Fitting an Antibody to an Arginine-Rich Face of a Phosphoribosyltransferase

The surface at stake here is a shallow, mixed patch: parts of two helices, a short stretch of strand and the loops beside them. Greasy side chains such as valine, methionine and isoleucine sit among several arginines, so a binder has to offer both nonpolar cover and well-placed polar groups. The patch belongs to a phosphoribosyltransferase domain-containing protein from Sphingobium, and the binder is an antibody Fv, a heavy-chain and a light-chain variable domain. Structures and outcomes alike are computed, not measured: each change in binding reflects how a structure prediction model scores that variant's interface.

Target sequence: MTGFGIGLGSNVTARPETPLMLAARLMLRAIRAAGYEEGATIVPVPSGTHTRPGSDFVGGRIARVIEIRDPNFASAPLLHFARSVPRTAAGRRRTETALRVNLRASAMIPSKRRVILLDDVMTTGAHLRAAAGFLAERGIRVDDAFVVARQAVNCPENMFNVPVLDL

Starting antibody, heavy chain then light chain: VH: EVQLQQSGAELVKPGASVKLSCKASGYTFIEHAMHWVKQRPGQGLEWIGLIFPADDDTYYNEKFKTRATLTVDKSSSTAYMQLSSLTSEDSAVYYCARMSLLNGSFVMDVWGTGTTVTVSS VL: QIVLTQSPALMAASPGEKVTITCSVSSSVNTNFLHWYQQKSETSPKPWIYGASKLASGVPIRFSGSGSGTSYSLTISSLEAEDAATYYCQQYGNNTSTFGGGTKLEIK

The predicted pose of the binder on its target:
Amino acid sequence: MTGFGIGLGSNVTARPETPLMLAARLMLRAIRAAGYEEGATIVPVPSGTHTRPGSDFVGGRIARVIEIRDPNFASAPLLHFARSVPRTAAGRRRTETALRVNLRASAMIPSKRRVILLDDVMTTGAHLRAAAGFLAERGIRVDDAFVVARQAVNCPENMFNVPVLDL
Amino acid sequence: EVQLQQSGAELVKPGASVKLSCKASGYTFIEHAMHWVKQRPGQGLEWIGLIFPADDDTYYNEKFKTRATLTVDKSSSTAYMQLSSLTSEDSAVYYCARMSLLNGSFVMDVWGTGTTVTVSS
Amino acid sequence: QIVLTQSPALMAASPGEKVTITCSVSSSVNTNFLHWYQQKSETSPKPWIYGASKLASGVPIRFSGSGSGTSYSLTISSLEAEDAATYYCQQYGNNTSTFGGGTKLEIK
Repeated sequence: MTGFGIGLGSNVTARPETPLMLAARLMLRAIRAAGYEEGATIVPVPSGTHTRPGSDFVGGRIARVIEIRDPNFASAPLLHFARSVPRTAAGRRRTETALRVNLRASAMIPSKRRVILLDDVMTTGAHLRAAAGFLAERGIRVDDAFVVARQAVNCPENMFNVPVLDL
Repeated sequence: EVQLQQSGAELVKPGASVKLSCKASGYTFIEHAMHWVKQRPGQGLEWIGLIFPADDDTYYNEKFKTRATLTVDKSSSTAYMQLSSLTSEDSAVYYCARMSLLNGSFVMDVWGTGTTVTVSS
Repeated sequence: QIVLTQSPALMAASPGEKVTITCSVSSSVNTNFLHWYQQKSETSPKPWIYGASKLASGVPIRFSGSGSGTSYSLTISSLEAEDAATYYCQQYGNNTSTFGGGTKLEIK
């Protein structure tokens, strides 16, 4: 699975759009540059505390804005966790499997288009791998994931860099 | 070690229903989807459907969708397949098969011993 | 629905011969979800090659798999008597699966 990220840095005061709108615009550009100019189904990765179908989360907001800006993309914020995962029970060695079996889909994930993952924050990558595994277990392959740029050693205020992310 | 023990042979009449069982042992039952596969004598393998034990989510081959029902009992680590409105075309061996992640691929890695169903008047 | 067509349906070959069996798929499938199973008479199928080209545990290295898109093959570089079996290709996609019709391989 190949990952792509975007930077949300720069405190340029001349920008008229919100940070969410900027993130979505830059992410859509990165998505198209990665070979998805014909569109895709975007599955935002739920946070570990997102346990209610349809409840709001940042990845879902980004996906919806992308869909509004380019209708060739479909937002599918259909994943949630059945329960919050206890940190001690998850264990570092088995975190991906525990997360995968705790994932739920609130509706059938559209599969006629290529499917990509979207996450707002890059952590250990365990949630991304768990979501990819959940989809793969259902015969849905994901080749690329897109995240808000992982904070490098640079200052957080310069998060709007050219998006490149390793997975 | 990892085993899928299937129920014994069934002799049934046309029009009846049968419920086959597949008891899993040696692994964490809810971590693996369970498939069901039909094989008529001297014929190939035909996929019936699958179930995810963690949430009872099920998917079926369209051919079987109206007659087959897949269920699980998580407390006994047992999967079930019920097939209704039986005809002579349903005389076959029925396998359960566990699906596992092997180096990035999900594969039916462990198969049950099969249950023979014979439909005769 | 995706149809998998195996060729040949039946073949016989001598020990030491190279054997190739094919699996044609009615529309392109992901290689990661294309698998081969071996089934001997009166036994359950066993995974043999998965993800088009990866050998299952215990499978001899004389077996190989290749392919992409709509065309896949299983090759035995030098046939041995124990390889007599029926080989099935299988695809998995969007929570559904299909098997090929099988290729029965006999030893002359």

Residue numbers simply count along each chain and do not follow an antibody numbering scheme. In the starting model, heavy-chain Phe52, Met99 and Phe106 cover the helix around the target's Glu137, while heavy-chain Glu31 and Asp55 reach toward Thr97, Val101 and Arg104. The light chain lies over the following loop, with Phe33 against Ala136, Gly139, Ile140 and Arg141, and Tyr92, Asn94 and Asn95 running alongside Arg138 and Gly139. Each round below tests its mutations on the reference, meaning the best predicted design so far.

Round 1 makes two heavy-chain mutations, D55Q in CDR-H2 and F106Y in CDR-H3. Asp55 rests against the target's Arg104, and Phe106 packs against Gly133, Ala136 and Glu137. The pair brings a large predicted gain and becomes the new reference. The Gln55 side chain now hydrogen-bonds to the backbone of Arg100, Val101 and Leu103 and to Arg138, while touching Arg104 and Phe134. Tyr106 keeps Ala136 and Glu137. A plausible reason is that glutamine, uncharged and longer than aspartate, can satisfy several polar groups at once, though this round alone cannot divide the credit.

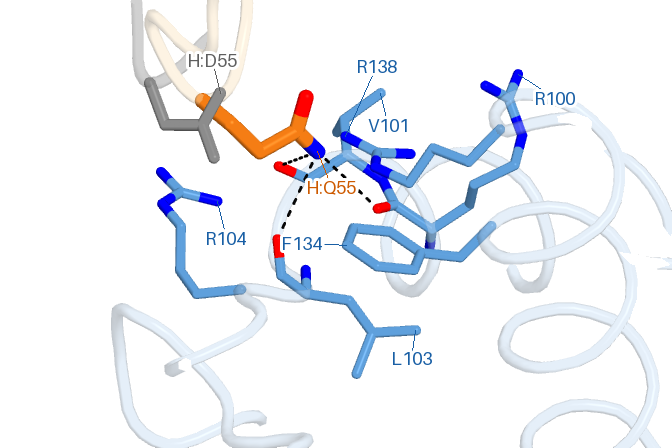
Heavy-chain D55Q, old side chain gray and new one orange, with target residues Arg100, Val101, Leu103, Arg104, Phe134 and Arg138 in blue. Only one of the repeated predictions is pictured each time, with dashes for its possible hydrogen bonds; a bond that most other predictions lack is treated as absent in the text.

Round 2 turns to the light chain with N95Y in CDR-L3. Asn95 pairs backbone to backbone with the target's Arg138 and packs against it. The mutant is a better predicted binder, and N95Y joins the reference. Tyr95 keeps the backbone pairing, spreads over Met108, Arg138 and Ile140, and adds a side-chain hydrogen bond to the backbone of Ile109. Some neighboring contacts by Phe33 and Asn94 drop out. The larger aromatic ring probably helps by covering more nonpolar surface.

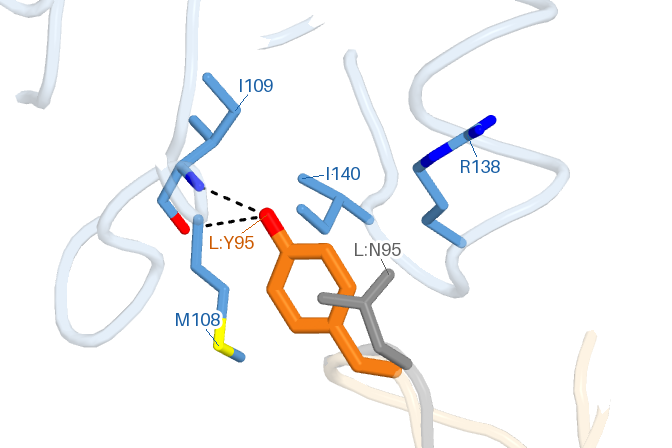
Light-chain N95Y beside the target's Met108, Ile109, Arg138 and Ile140.

Round 3 combines heavy-chain Y59F in CDR-H2 with light-chain G93D in CDR-L3. Both sites lie at the edge of the contact: Tyr59 grazes Met108 and Arg138, and Gly93 grazes Arg138 and Gly139. Together the mutations are predicted to destabilize the complex severely, so the reference stands. The antibody shifts on the target, neither new residue holds a steady contact, and Gln55 loses its hydrogen bond to the backbone of Leu103. Such small starting contacts do not explain so large a loss, and the two mutations cannot be told apart here.

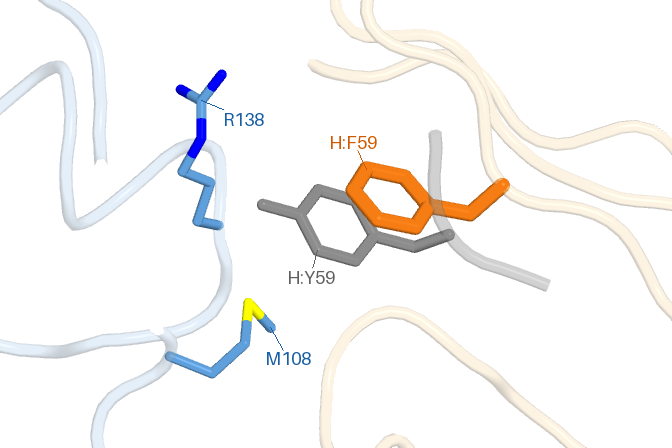
Heavy-chain Y59F near the target's Met108 and Arg138.

Round 4 pairs heavy-chain Y106H with light-chain Y92F. Tyr106 packs against Ala136 and Glu137; Tyr92 packs against Glu137, Arg138 and Gly139, and its side chain hydrogen-bonds to the backbone of Glu137. The prediction puts this variant far behind, and the reference is unchanged. The model settles on no reliable arrangement, so new contacts cannot be read. One likely contributor is that phenylalanine lacks the hydroxyl of Tyr92 and cannot replace its hydrogen bond, but Y106H may matter just as much.

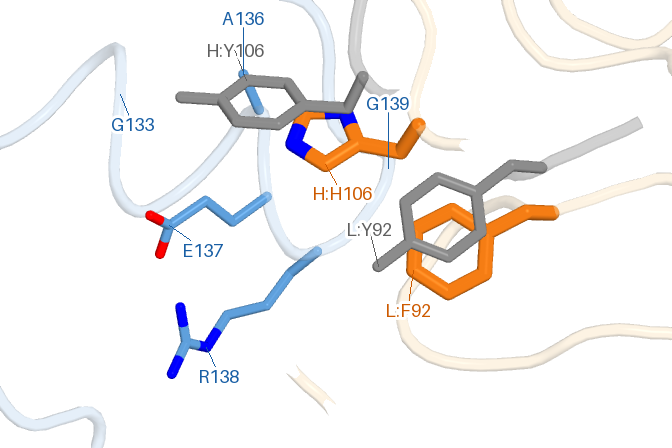
Heavy-chain Y106H and light-chain Y92F, with the target's Gly133, Ala136, Glu137, Arg138 and Gly139.

Round 5 returns to light-chain position 92 with Y92H and adds N32I in CDR-L1. Tyr92 has the contacts just described, while Asn32 only brushes Arg141. This pair is predicted to stabilize the complex, and both mutations carry forward. His92 retains the side-chain hydrogen bond to the backbone of Glu137 and still packs against Arg138, though it gives up some of the tyrosine's other packing. Ile32 now lies against Arg141, Phe33 regains Ile140 and Arg141, and the backbone of heavy-chain Glu31 hydrogen-bonds to Arg100. Histidine's ability to hydrogen-bond probably makes it workable here, but the gain belongs to the pair.

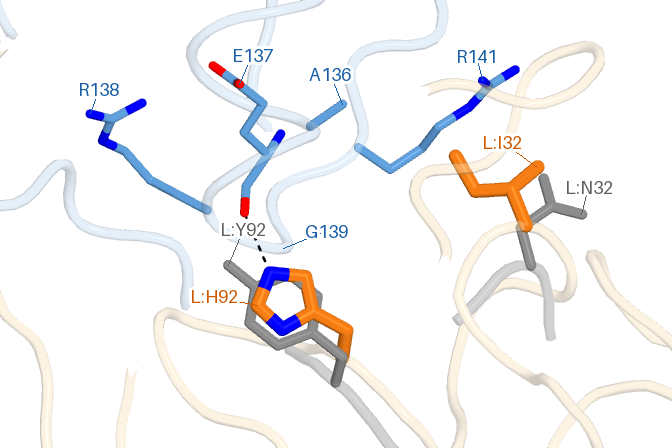
Light-chain Y92H and N32I, with the target's Ala136, Glu137, Arg138, Gly139 and Arg141.

Round 6 tests heavy-chain Y106F alone, restoring the starting residue at a position where tyrosine packs against Ala136 and Glu137. The prediction barely moves, and the reference keeps Tyr106. Phe106 makes the same two contacts; heavy-chain Leu101 picks up Leu167, while the Glu31 backbone loses its hydrogen bond to Arg100. The aromatic ring seems to do the work, with the hydroxyl adding little. It also hints that D55Q supplied most of the gain in round 1, although the light chain has changed since then.

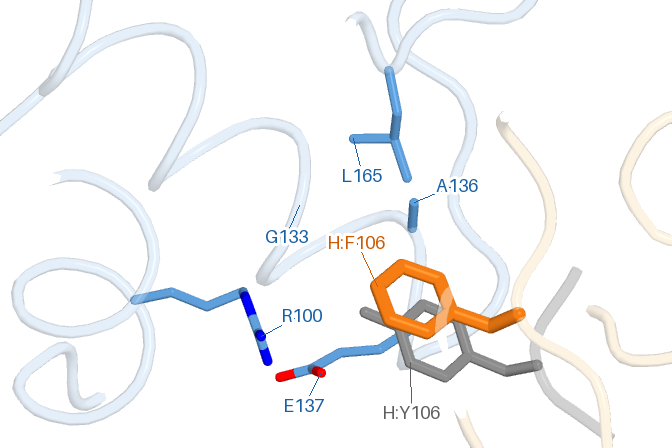
Heavy-chain Y106F, with the target's Arg100, Gly133, Ala136, Glu137 and Leu165.

Round 7 places two light-chain mutations together, F33M in CDR-L1 and G93P in CDR-L3. Phe33 covers Ala136, Gly139, Ile140 and Arg141, whereas Gly93 sits lightly by Arg138 and Gly139. The combination is predicted to be highly damaging and is dropped. No dependable pose emerges, so there are no new contacts to interpret. Methionine lacks the flat aromatic face of phenylalanine, and proline makes the backbone more rigid than glycine does; either change could be responsible.

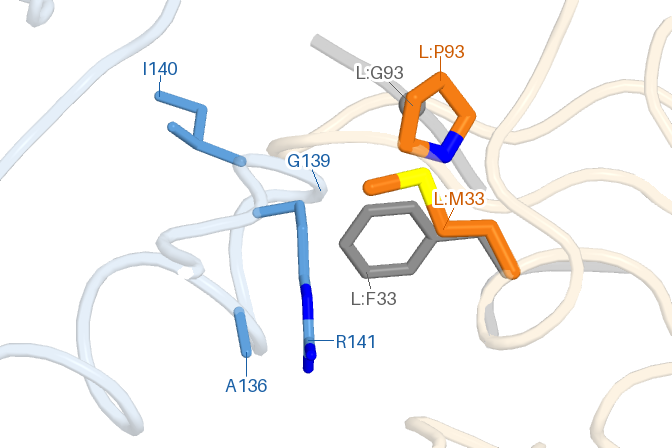
Light-chain F33M and G93P laid onto the earlier design's pose, with the target's Ala136, Gly139, Ile140 and Arg141.

Round 8 makes one heavy-chain mutation, I30T in CDR-H1. Ile30 has only a glancing contact with Val101. Threonine is predicted to be tolerated, with binding essentially level, and the reference keeps isoleucine. Thr30 grazes Val101 just as before, while Gln55 loses its hydrogen bond to Arg138. The modest contact at position 30 probably explains why trading a nonpolar side chain for a small polar one costs so little.

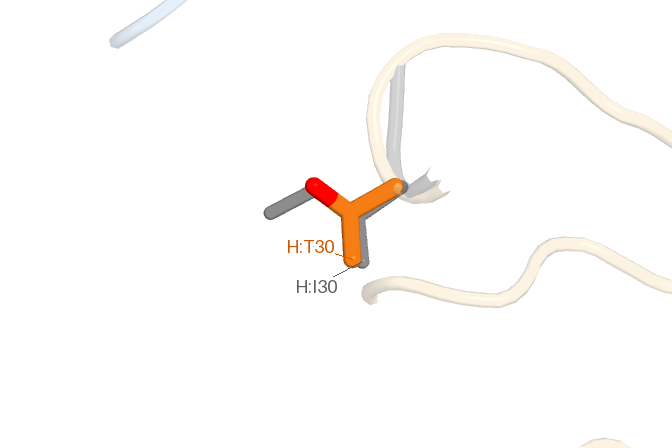
Heavy-chain I30T, where no target residue lies close enough to be drawn.

Round 9 tries a different residue at that heavy-chain site, I30L, together with light-chain N94G. Asn94 does more than Ile30: its side chain hydrogen-bonds to Ser111, and its backbone pairs with that of Gly139. The result is a steep predicted loss, and neither mutation is kept. Gly94 just grazes Met108, Leu30 moves toward Glu137, and Phe33 no longer packs against Ala136. Glycine has no side chain with which to replace the bond to Ser111, a likely part of the problem, but I30L was not tested separately.

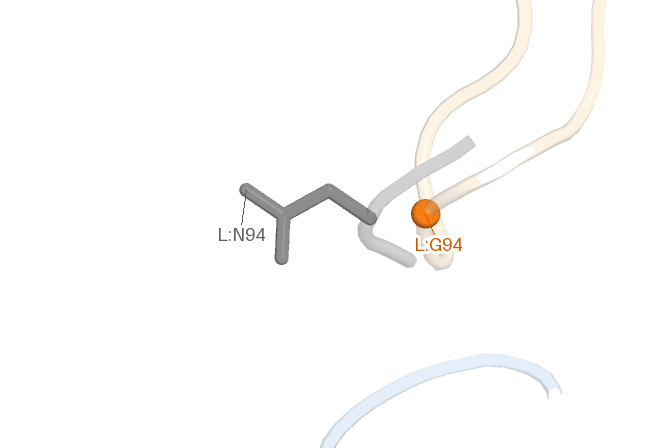
Light-chain N94G, with the old binder laid onto the new pose and no target residue close enough to be drawn.

Round 10 joins heavy-chain F52L with light-chain Y95D. Phe52 packs against Glu137 and Arg138. Tyr95 covers Met108, Arg138 and Ile140, with hydrogen bonds to the backbone of Ile109 and Arg138. The double mutant falls far behind in the prediction and is set aside. Leu52 moves to Met108 and Pro110, and Asp95 has only slight contact with Met108 and Ser111. Gln55 loses its bond to the backbone of Val101, and Ile32 leaves Arg141. A small charged side chain is probably a poor replacement for tyrosine over nonpolar surface, though F52L could share the blame.

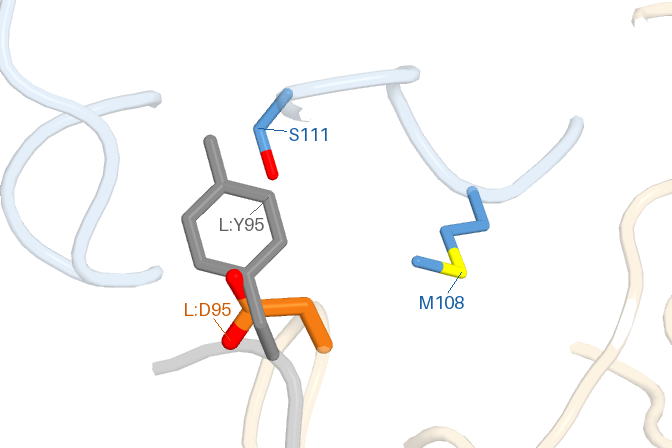
Light-chain Y95D, with the old binder laid onto the new pose and the target's Met108 and Ser111 shown.

Round 11 puts an acid on each chain: heavy-chain Y59D and light-chain F33E. In the reference, Tyr59 packs against Met108, and Phe33 still covers Ala136, Gly139, Ile140 and Arg141. The pair is a far poorer predicted binder, leaving the reference as it was. Again the model gives no trustworthy pose. Glutamate might attract Arg141, but it cannot provide phenylalanine's nonpolar cover over Ala136 and Ile140, which may weigh more heavily.

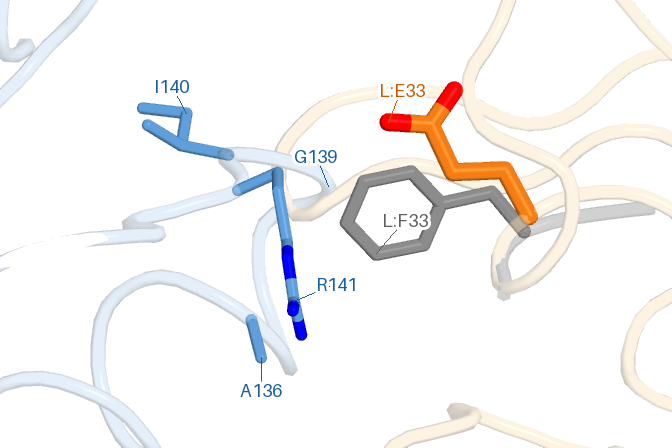
Light-chain F33E laid onto the earlier design's pose, with the target's Ala136, Gly139, Ile140 and Arg141.

Round 12 mutates heavy-chain Q55F and light-chain F33W. Gln55 holds the network of hydrogen bonds to the backbone of Arg100, Val101 and Leu103 and to Arg138; Phe33 keeps its usual four neighbors. A very large predicted loss follows, and both mutations are discarded. The new placement is too uncertain to interpret. Phenylalanine cannot make glutamine's side-chain hydrogen bonds, which likely hurts, while the bulkier tryptophan may add trouble of its own.

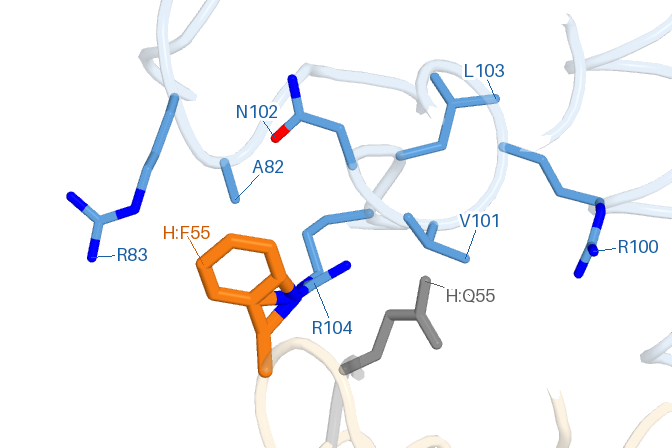
Heavy-chain Q55F, with the target's Ala82, Arg83, Arg100, Val101, Asn102, Leu103 and Arg104.

Round 13 goes back to heavy-chain position 30 with I30R alone, at the site that merely grazes Val101. This single change is predicted to be severely damaging, so isoleucine stays. Arg30 ends up beside Glu67, with only slight contact. Its positive charge may be unwelcome near Arg100 and Arg104, but the contacts do not establish why the loss is so large.

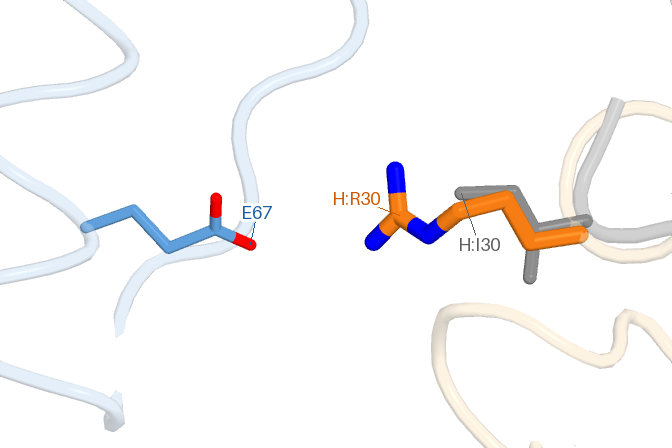
Heavy-chain I30R, with the old binder laid onto the new pose and the target's Glu67 shown.

Round 14 tests light-chain Y95S alone, replacing the tyrosine that covers Met108, Arg138 and Ile140. Serine comes out about even with the reference, which keeps Tyr95. Ser95 preserves the backbone pairing with Arg138 and adds a side-chain hydrogen bond to that residue's backbone, while Asn94 exchanges its hydrogen bond to Ser111 for packing. The polar contacts may make up for the lost ring, so broad aromatic cover is not the only workable answer here.

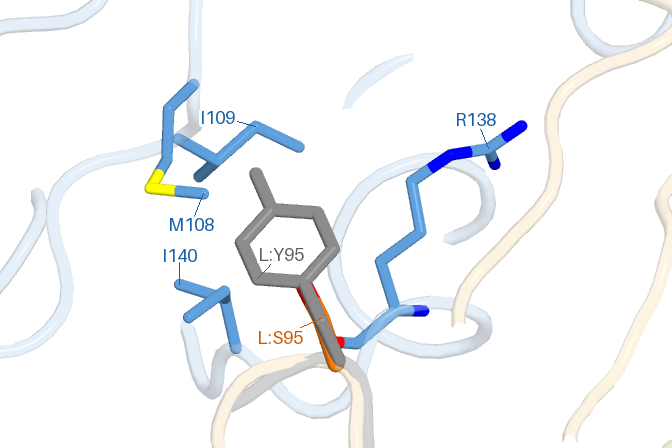
Light-chain Y95S, with the target's Met108, Ile109, Arg138 and Ile140.

Round 15 enlarges two neighboring light-chain residues with G93Q and Y95W. Gly93 has its light touch on Arg138 and Gly139; Tyr95 has the packing and hydrogen bonds already described. The prediction shows a heavy loss, and the reference is retained. No settled pose is available to show what replaces those contacts. Extra bulk at adjacent positions may be hard to fit, but the separate effects remain unknown.

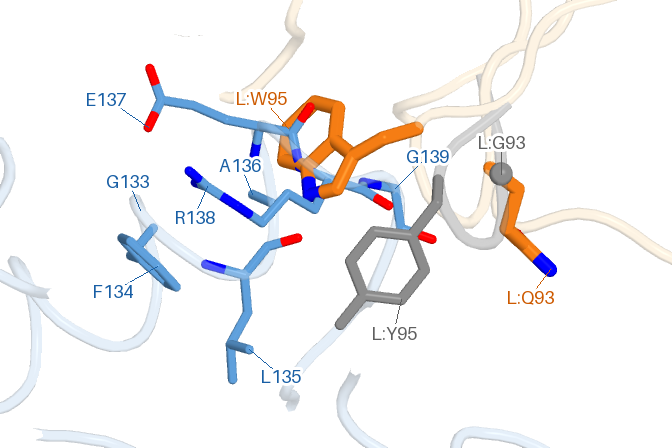
Light-chain Y95W and G93Q laid onto the earlier design's pose, with the target's Gly133 through Gly139 shown.

Round 16 combines heavy-chain Q55R with light-chain N30E. Gln55 still supplies its hydrogen-bond network, and Asn30 packs against Arg141. The variant is a poorer predicted binder, by a clear but not extreme margin, and is not adopted. Glu30 forms a salt bridge with Arg141, and Tyr59 gains contact with Arg138. Arg55, however, sits close to Arg104, and Ala54 loses both its packing on Val101 and its backbone hydrogen bond to Arg104. Repulsion between like charges probably outweighs the new salt bridge.

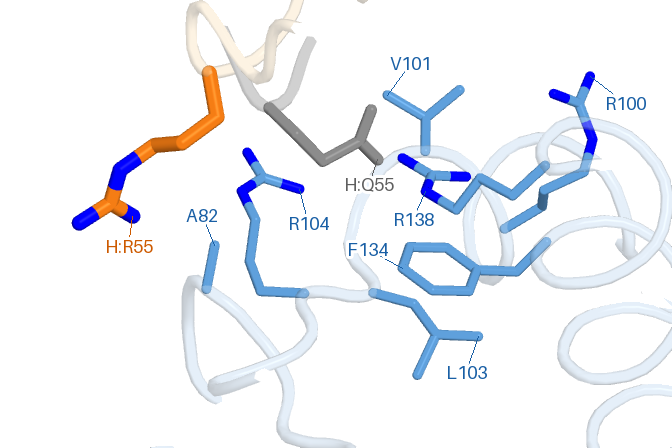
Heavy-chain Q55R, with the target's Ala82, Arg100, Val101, Leu103, Arg104, Phe134 and Arg138.

The best predicted design is therefore the reference set in round 5. It carries heavy-chain D55Q and F106Y with light-chain N32I, Y92H and N95Y, and is predicted to bind far better than the starting antibody.

Best design, heavy chain then light chain: VH: EVQLQQSGAELVKPGASVKLSCKASGYTFIEHAMHWVKQRPGQGLEWIGLIFPAQDDTYYNEKFKTRATLTVDKSSSTAYMQLSSLTSEDSAVYYCARMSLLNGSYVMDVWGTGTTVTVSS VL: QIVLTQSPALMAASPGEKVTITCSVSSSVNTIFLHWYQQKSETSPKPWIYGASKLASGVPIRFSGSGSGTSYSLTISSLEAEDAATYYCQQHGNYTSTFGGGTKLEIK

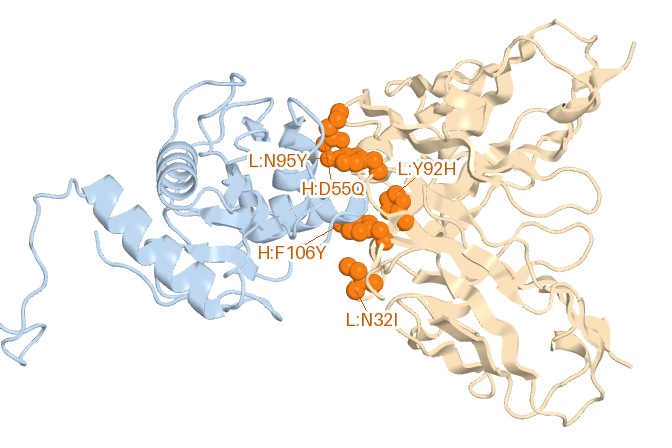
The whole final complex, target pale blue and binder pale orange, with side chains that differ from the start as orange spheres.

What this target wants, as far as the predictions go, is a mostly uncharged center with a few exact polar contacts. At heavy-chain position 55, they favor glutamine, a neutral side chain that can hydrogen-bond to the backbone of Arg100, Val101 and Leu103; aspartate, phenylalanine and arginine all fare worse, though each was compared alongside another mutation. At heavy-chain 106, an aromatic ring against Ala136 and Glu137 is favored, with or without a hydroxyl. Heavy-chain 30 accepts isoleucine or threonine but not arginine.

On the light chain, Phe33 looks like the nonpolar anchor over Ala136 and Ile140: methionine, glutamate and tryptophan all appear in failed variants, but never alone. Position 92 seems to need a side chain that can hydrogen-bond to the backbone of Glu137, as tyrosine and histidine do. Position 95 works with tyrosine or serine, while aspartate and tryptophan appear only in losing pairs. Keeping Asn94 and the small Gly93 is the cautious choice, as is keeping heavy-chain Phe52 and Tyr59, since every variant that altered them lost ground, always with a second mutation present. Above all, the predictions advise against placing positive charge near Arg100 and Arg104, or giving up nonpolar cover for a charge that gains little in return.